# Antibody Fv variants against proteinase inhibitor I13

The target was proteinase inhibitor I13, a small protein from asterid plants. Its modelled binding site combined loops, part of a helix and a neighbouring strand, with charged side chains bordering a small nonpolar patch. All structures and binding changes described here were computed, not measured.

Target sequence: MLHVLNAQSRMSSSGCKGKDSWPELVGAKGEAAATTIEKENPLVNAIVILEGTATTRDFRCDRVWVWVNHKGVVTRTPIIT

Starting Fv: VH: QVQLQESGPGLVKPSETLSLTCTVSGFSDDLDLFHWVRQAPGKGLEWLGVIDNDGDAYYNTPFTSRLTISVDTSKNQFSLKLSSVTAADTAVYYCARLTPGYRLHWGQGTLVTVSS VL: EIVLTQSPDFQSVTPKEKVTITCRASQSVSKNLHWYQQKPDQSPKLLIKHASELVSGIPSRFSGSGSGTDFTLTINSLEAEDAATYYCQQKRGARITFGQGTKLEIK

Backbone model:
């Protein structure tokens, strides 16, 4: 019924705590992007992954996929998924 | 200066509950993680668990049935309760605070001896 | 679940020598591997974060390298004050584990 909302600005639209999207990292090097993500949200593990790699369909608040091209450059906005 | 200070009894009897509090010099608006780590005499560091500003806790697997970590942001404190202690729980207990950017601060540690 | 294994367990070293300590993770931790120094009767002190990032105030003789499962802490010219026990530590989400420690003593 009642949610504890807006008392903690850390809640995101995904329902996960902390920052949940990094559009500013598109075009960055994947390893640097992953480090930045984990520094900015200490609850997540950022995993660099090559475009086209199969992933699970589950949702987790502790995971961010960092999709990169063959040059290791981020191709999609990293988000908690 | 950021400071953490552990407090609680230094001697606990077997089968009783070990209870410690860590007082932190101020909570931030950032998402902080508050850890308990212990070190038995002559042994390595052992992580016990962590709690965030919202009171969501994560425990190391061997301790899930005996360990409770809690936070009281109005008092700038977080606490540890470990039930059913034995001599194996004798250790120095540290509290530590991790803030974004991986800024880590440790308390000085407090020795807790479990003995009859 | 993630086990960190350090090597060696103990090393006796001469000042000004180069010292290398290794840490191996049982599964990949990417760059989420950190190094601590602990002197007797003191709390641990963070030296290196995210495998290679030197913490402010730590002497430049300390450096770290590695990614994935294999990591190294290097002290390029050992000082007497570096006698201590060194731990690696991984973080995956909110959970952490420590290596078993490497004790350095001065000859």
């Amino acid at each position: 019924m009642l949610h504890v909302l807006n008392a903690q600005s850390r809640m995101s639209s995904s329902g996960c705590k902390g920052k949940d999207s990094w559009p500013e990292l598109v075009g960055a090097k994947g390893e640097a992007a992953a480090t930045t993500i984990e520094k900015e949200n200490p609850l997540v593990n950022a995993i660099v992954i090559l475009e086209g790699t199969a992933t699970t369909r589950d949702f987790r608040c502790d995971r961010v996929w960092v999709w990169v091209n063959h040059k290791g450059v981020v191709t999609r906005t990293p988000i908690i998924t | 200066q950021v400071q953490l200070q552990e407090s609680g009894p230094g001697l606990v009897k077997p089968s009783e509950t070990l209870s410690l509090t860590c007082t932190v010099s101020g909570f931030s608006d950032d998402l902080d993680l508050f850890h308990w780590v212990r070190q038995a005499p002559g042994k390595g560091l052992e992580w016990l668990g962590v709690i965030d500003n919202d009171g969501d806790a994560y425990y190391n697997t061997p301790f899930t049935s005996r360990l409770t970590i809690s936070v009281d942001t109005s008092k700038n404190q977080f606490s540890l309760k470990l039930s059913s202690v034995t001599a194996a729980d004798t250790a120095v207990y540290y509290c530590a605070r991790l803030t974004p950017g991986y800024r880590l601060h440790w308390g000085q540690g407090t020795l807790v001896t479990v003995s009859s | 679940e993630i086990v960190l294994t350090q090597s060696p367990d103990f090393q006796s070293v001469t000042p000004k020598e180069k010292v290398t300590i290794t840490c191996r993770a049982s599964q990949s931790v990417s760059k989420n591997l950190h190094w601590y120094q602990q002197k007797p009767d003191q709390s641990p002190k963070l030296l290196i974060k995210h495998a290679s990032e030197l913490v402010s105030g730590i002497p430049s003789r300390f450096s770290g390298s590695g990614s994935g499962t294999d990591f190294t802490l290097t002290i390029n010219s050992l000082e007497a004050e570096d006698a201590a026990t060194y731990y690696c530590q991984q973080k995956r989400g909110a959970r952490i584990t420590f290596g078993q420690g490497t004790k350095l003593e001065i000859k």

Numbering is sequential along each chain, not by an antibody scheme. Binder residues are marked VH or VL, and all others belong to the target.

In the starting model, VH L31 and VH L33 covered target P42 and L43, while VH D52, VH D54 and VH D56 formed salt bridges with target K17. VL K91 hydrogen-bonded to the backbone of P42, and VL R92 lay against N45. Along the target's helix, VL N32 hydrogen-bonded to E38, VL H50 touched T35 and K39, and VL E53 paired with K39. Each trial modified the best design so far, the incumbent, and was compared with it.

## Trial 1: VH N53W/VL K31S

VH N53W/VL K31S left predicted binding about the same, so the starting design remained the incumbent. VH position 53 made no lasting contact as either residue. VL S31 gained packing and a backbone hydrogen bond with target T35, which the lysine had only grazed. The pose shifted, adding contacts elsewhere but breaking the salt bridge from VH D56 to K17, so gains and losses may have cancelled.

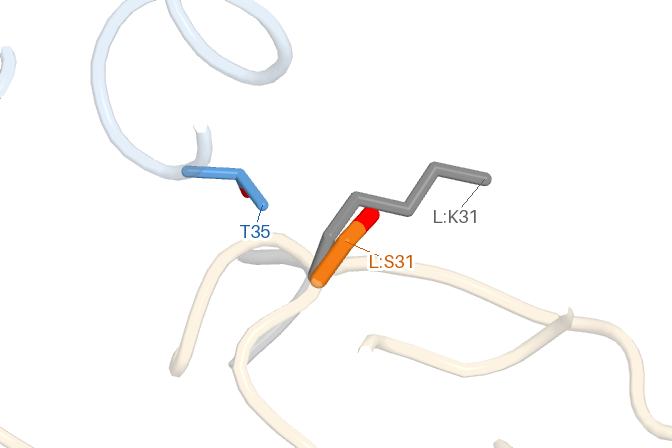
VL K31S is shown by target T35, with the old binder laid onto the new pose, the old side chain gray, the new one orange and the target blue. In every panel, a dashed line is a polar contact in that particular model; the discussion ignores those that don't recur across predictions.

## Trial 2: VH D52N/D54E

VH D52N/D54E was predicted to impair binding severely. Both aspartates had paired with target K17. Removing one charge and lengthening the other side chain may have disrupted that arrangement, but the variant could not be placed reliably.

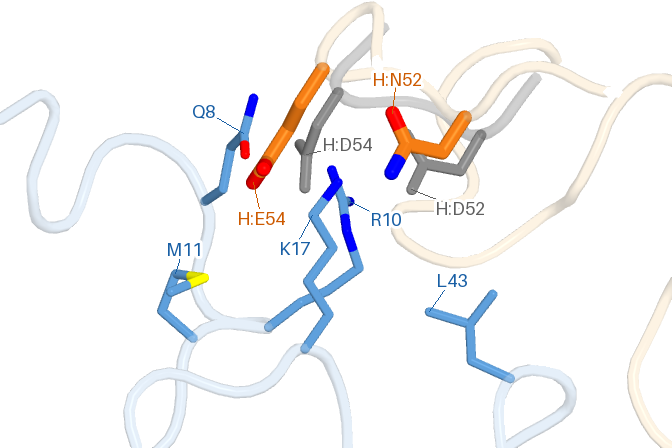
VH D52N/D54E is overlaid on the earlier pose, with target Q8, R10, M11, K17 and L43.

## Trial 3: VH L31I/L33G/D56S

With VH L31I/L33G/D56S, predicted affinity was far lower, and no dependable pose emerged. The leucines had covered target P42 and L43, and the aspartate had paired with K17. Glycine offers no side chain for packing and serine no charge, so both kinds of interaction probably suffered.

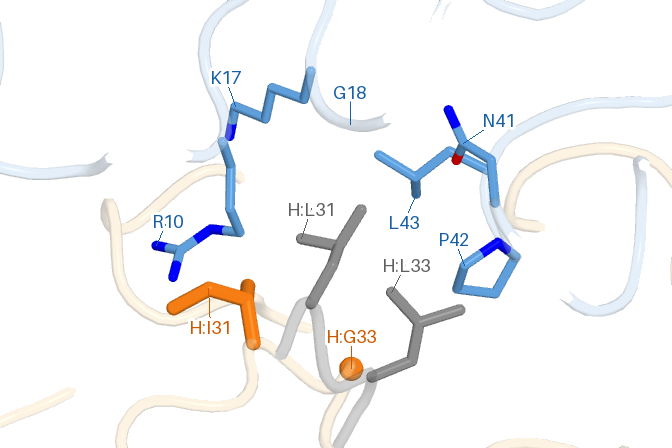
VH L31I/L33G is overlaid on the earlier pose, near target K17, P42 and L43.

## Trial 4: VH D52I/Y102L

VH D52I/Y102L was predicted to bind better and became the incumbent. In CDR-H2, VH I52 gave up the salt bridge to target K17 but still rested against that residue and also reached L43. An aliphatic side chain plausibly suits the space between a leucine and a lysine's hydrocarbon stem. In CDR-H3, VH L102 met E38, whereas the tyrosine had no stable partner. Together the substitutions apparently outweighed the loss of hydrogen bonds from VH G101 to K39 and from VL N32 to E38.

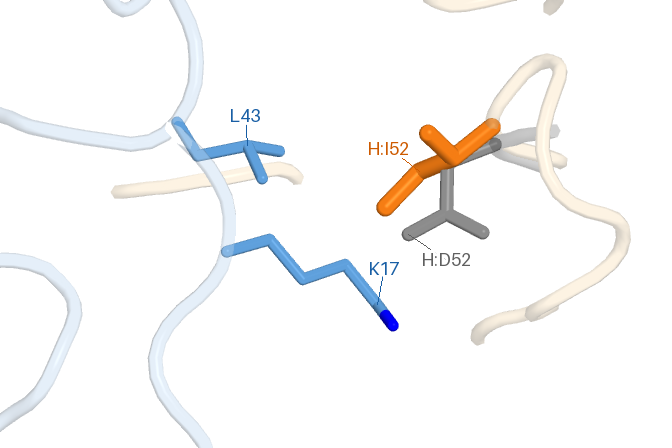
VH D52I is shown with target K17 and L43.

## Trial 5: VH L33S/VL K91I

The predicted effect of VH L33S/VL K91I was strongly negative. VH L33 had covered target P42 and L43, and VL K91 had hydrogen-bonded with P42 and N45. The new pose was uncertain, but a small polar residue on the nonpolar patch and the loss of the lysine's donor group were both plausible costs.

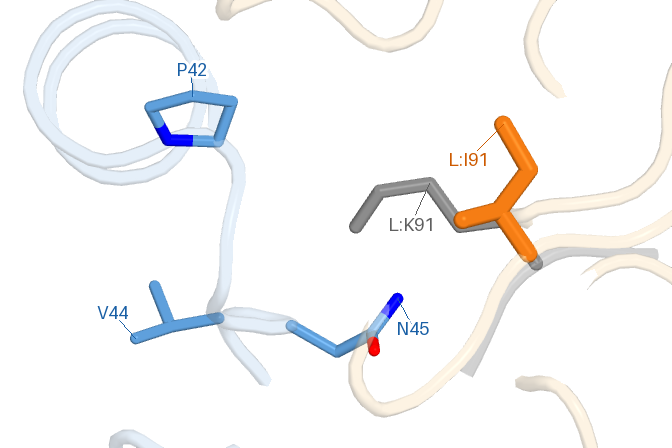
VL K91I is overlaid on the earlier pose, with target P42, V44 and N45.

## Trial 6: VH D54N/L102Y

VH D54N/L102Y was predicted to bind worse. Neutral VH N54 lost the salt bridge to target K17, and the restored tyrosine lost the leucine's contact with E38. As the pose shifted, VH I52 also left K17, suggesting that the aspartate had helped hold that lysine in place.

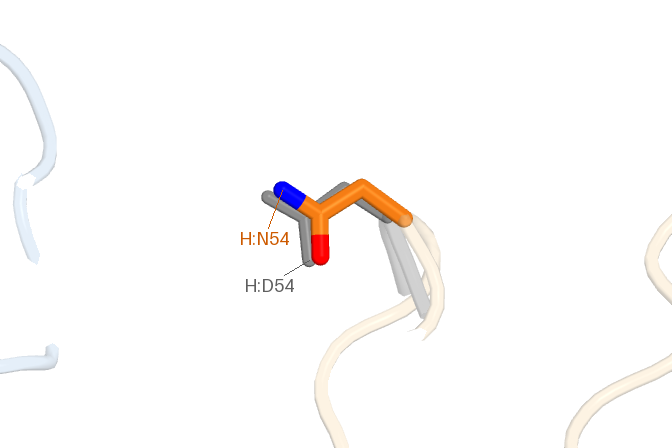
VH D54N is shown with the old binder laid onto the new pose and no target residue close enough to draw.

## Trial 7: VH L33W/D54P/VL S30R

Predicted affinity was much lower for VH L33W/D54P/VL S30R, which had no trustworthy pose. Tryptophan may have been too bulky for the leucine's place on target P42 and L43, and proline removed a charge partner of K17. VL S30 had only brushed I47, and the arginine's contribution was unclear.

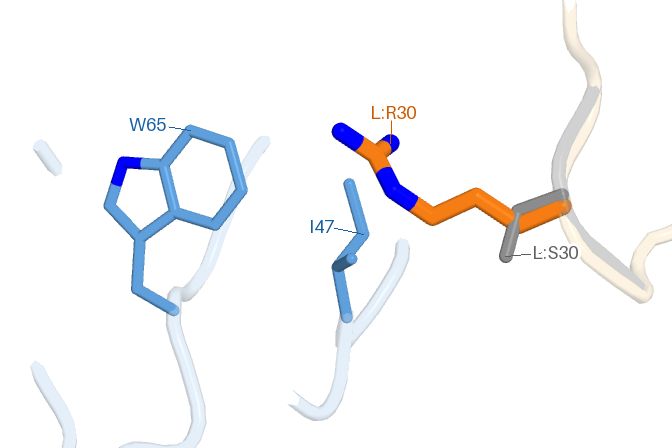
VL S30R is overlaid on the earlier pose, with target I47 and W65.

## Trial 8: VH D54E/VL K91H

VH D54E/VL K91H was predicted to impair binding greatly, and the new contacts could not be established. Glutamate kept the charge that had paired with target K17 but may have misplaced it. Histidine, shorter than lysine and mostly neutral, may have failed to reach the P42 backbone.

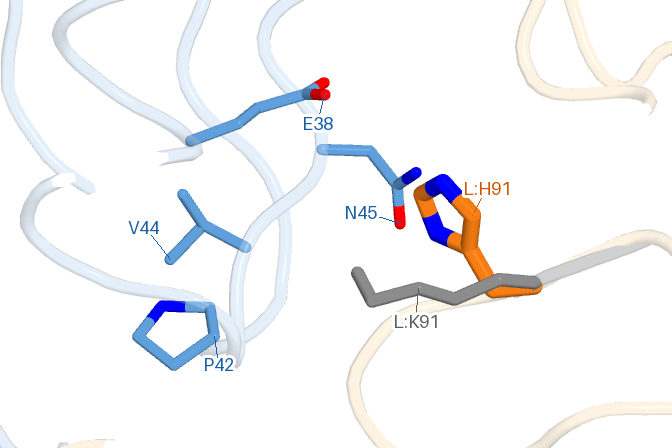
VL K91H is overlaid on the earlier pose, with target E38, P42, V44 and N45.

## Trial 9: VH L31P/I52L/P100D

VH L31P/I52L/P100D had a positive predicted effect and was carried forward. VH P31 kept contact with target P42 but not L43, while VH L52 touched K17 and L43 as isoleucine had. VH D100 just reached E38 and K39, where proline had made no steady contact. Elsewhere, VL R92 gained contact with D62, and VL G93 lost a backbone hydrogen bond to N45. These mixed changes did not clearly explain the gain.

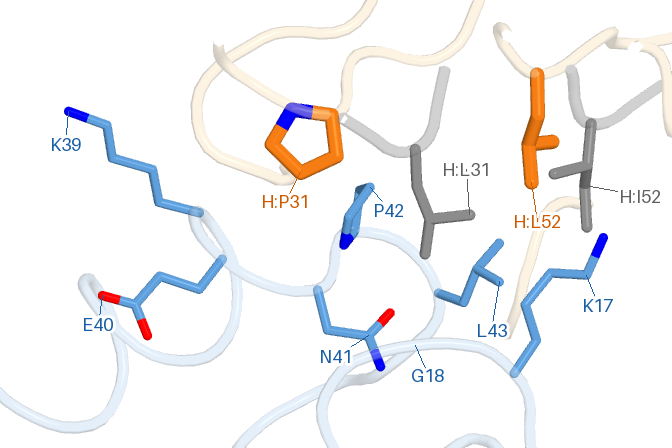
VH L31P/I52L is shown with target residues including K17, P42 and L43.

## Trial 10: VH P31L/L52I/VL S30F/R92S

VH P31L/L52I/VL S30F/R92S was predicted to improve binding and became the incumbent. Restored VH L31 regained target L43, and VH I52 kept K17 and L43. In CDR-L1, VL F30 extended the serine's contact with I47 to W65, a nonpolar surface suited to an aromatic ring. VL R92 had pressed against D62 and the like-charged R60, whereas VL S92 only skimmed N45 and D62, probably easing repulsion. The pose shifted, and VL G93 recovered its bond to N45. No substitution could be credited alone.

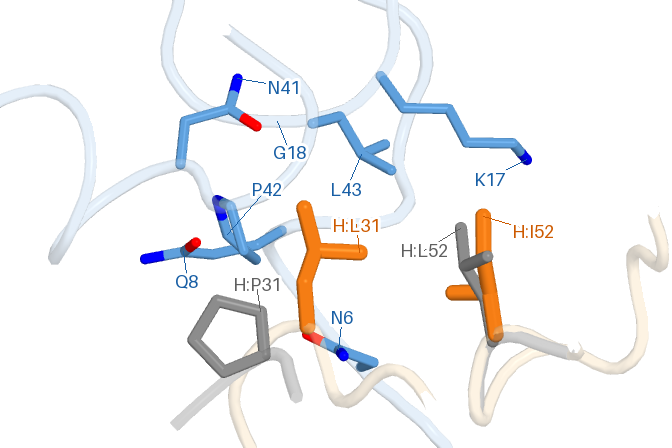
VH P31L/L52I is shown near target K17, P42 and L43, with the old binder laid onto the new pose.

## Trial 11: VH N53D/L98R/L102Y/VL K91R

Predicted affinity was essentially unchanged by VH N53D/L98R/L102Y/VL K91R, and the incumbent stayed. VH D53 newly engaged target H3, V4 and L5, and VH R98 turned a faint contact with P42 into a hydrogen bond to its backbone. VL R91 traded the P42 bond for one to the V44 backbone and a salt bridge with E38. Neither residue at VH position 102 held a contact. In the shifted pose, VL F30 lost W65 and VL N32 lost N45, perhaps offsetting the additions.

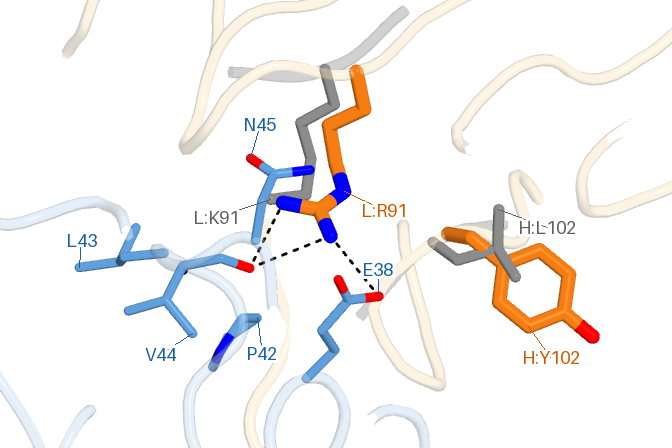
VH L102Y/VL K91R is shown with target E38, P42, L43, V44 and N45.

## Trial 12: VH L31Q/VL N32I

VH L31Q/VL N32I was predicted to bind far worse. VH Q31 kept target P42 but lost L43, as did VH L33 when the pose moved. VL I32 still lay against N45, though without asparagine's polar group. Uncovering L43 was a plausible cause, but the VL substitution could also have contributed.

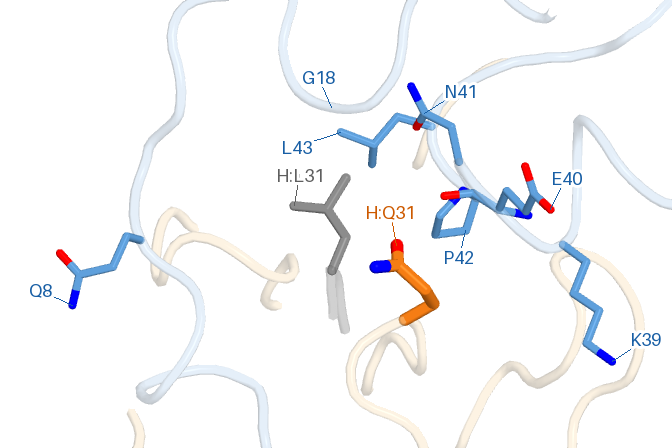
VH L31Q is shown with target residues including N41, P42 and L43.

## Trial 13: VH L98Q/R103L/VL F30N/K31S

A large negative predicted effect followed VH L98Q/R103L/VL F30N/K31S. VL N30 lost target W65 and scarcely reached I47, and nearby VL N32 lost N45. VH Q98 gained a hydrogen bond to the P42 backbone, while VH position 103 and VL position 31 remained without stable contacts. Removing the aromatic ring seemed the likeliest cost.

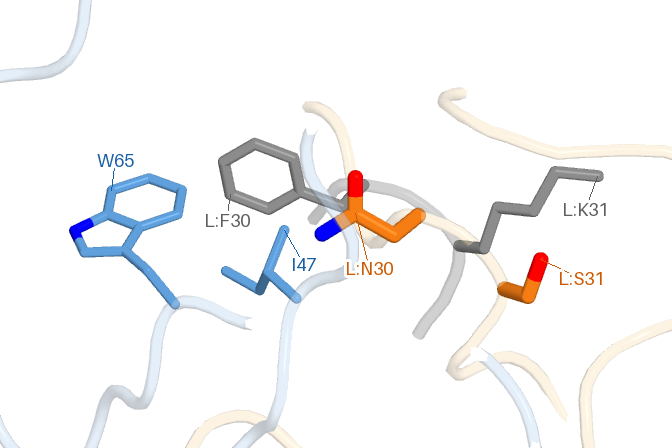
VL F30N/K31S is shown with target I47 and W65.

## Trial 14: VH I52W/N53L

For VH I52W/N53L, predicted affinity was far lower and the pose unresolved. VH I52 had fitted against target K17 and L43, where tryptophan may have lacked room. VH N53 had no persistent contact, so the leucine's role was unclear.

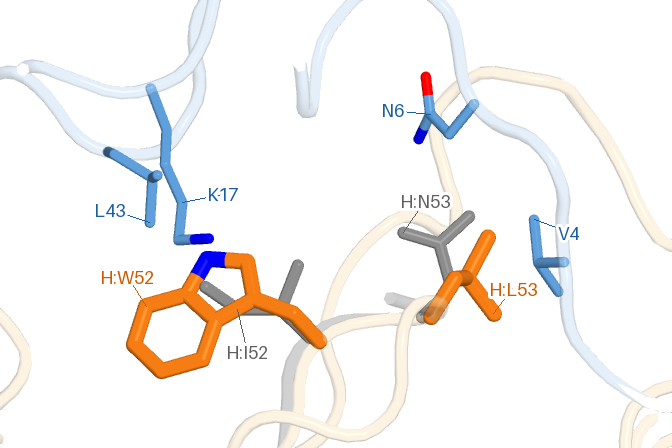
VH I52W/N53L is overlaid on the earlier pose, with target V4, N6, K17 and L43.

## Trial 15: VH L31M/VL K91W/G93I

VH L31M/VL K91W/G93I was predicted to impair binding. The Fv adopted a different pose, in which VH M31 left target P42 and L43. The CDR-L3 hydrogen bonds with P42 and N45 gave way to contacts of VL W91 with T53 and A54, and of VL I93 with L50, G52, T53 and A54. That surface apparently did not compensate for the one abandoned.

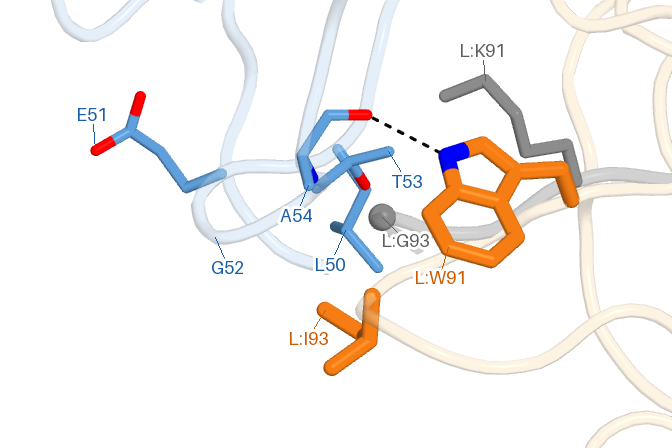
VL K91W/G93I is shown by target L50 through A54, with the old binder laid onto the new pose.

## Trial 16: VH D29E/L33P/D54Y

The predicted effect of VH D29E/L33P/D54Y was sharply negative, with no reliable placement. VH D29 had been marginal, just touching target L5. Losing the leucine on P42 and L43, or the aspartate paired with K17, probably mattered more.

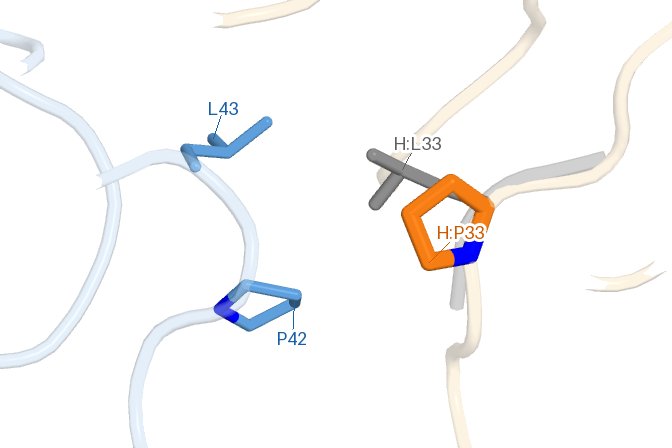
VH L33P is overlaid on the earlier pose, with target P42 and L43.

## Trial 17: VH L31V/N53P/D100E/G101N

VH L31V/N53P/D100E/G101N was predicted to bind much worse, and its pose was too uncertain to explain why. Valine has less reach than the leucine that had covered target P42 and L43. VH D100 and VH G101 had only grazed the target, and VH N53 had no steady contact, but adding proline or replacing glycine could have reshaped the loops.

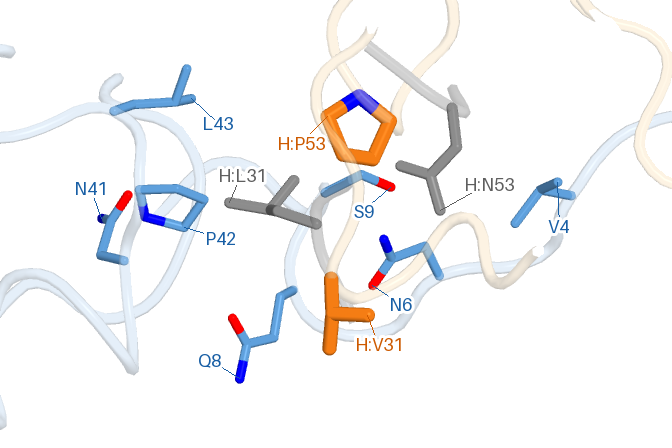
VH L31V/N53P is overlaid on the earlier pose, near target V4, N6, P42 and L43.

## The overall best design

The incumbent from trial 10 ranked highest and was predicted to bind far better than the start, with moderate confidence in its modelled interface. It carried VH D52I/P100D/Y102L and VL S30F/R92S.

Final Fv: VH: QVQLQESGPGLVKPSETLSLTCTVSGFSDDLDLFHWVRQAPGKGLEWLGVIINDGDAYYNTPFTSRLTISVDTSKNQFSLKLSSVTAADTAVYYCARLTDGLRLHWGQGTLVTVSS VL: EIVLTQSPDFQSVTPKEKVTITCRASQSVFKNLHWYQQKPDQSPKLLIKHASELVSGIPSRFSGSGSGTDFTLTINSLEAEDAATYYCQQKSGARITFGQGTKLEIK

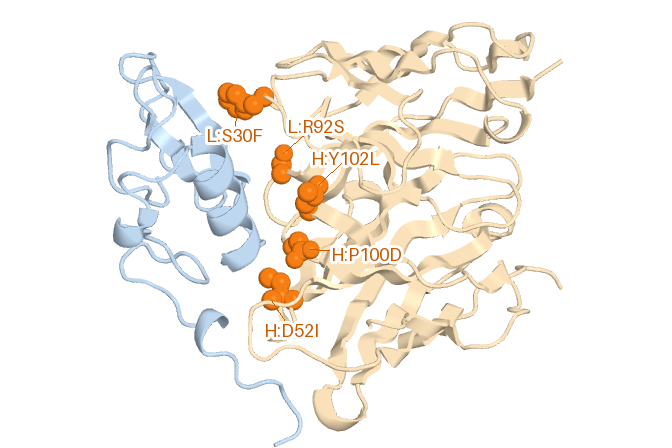
The final complex is shown with the target pale blue, the binder pale orange and side chains that differ from the start as orange spheres.

## What the target wants from a binder

Substitutions always came in groups, so preferences at single positions remain inferences. The predictions favored aliphatic cover for target P42 and L43: leucine at VH 33, leucine at VH 31 (where proline was also tolerated), and isoleucine or leucine at VH 52, spanning L43 and K17. They also favored keeping VH D54 and VH D56 as charge partners for K17.

On VL, the predictions favored phenylalanine at position 30 against target I47 and W65, and a small neutral residue at position 92 instead of a positive charge near target R60. VL N32, VL K91 and VL G93 held N45, and VL 91 suited a long, positive hydrogen-bond donor near the target backbone, either lysine or possibly arginine.

The predictions disfavored every combination that replaced VH L33 or VH D54, even with glutamate at the latter. They also argued against tryptophan at VH 52 or VL 91, and against polar amides in place of the nonpolar side chains at VH 31 and VL 30.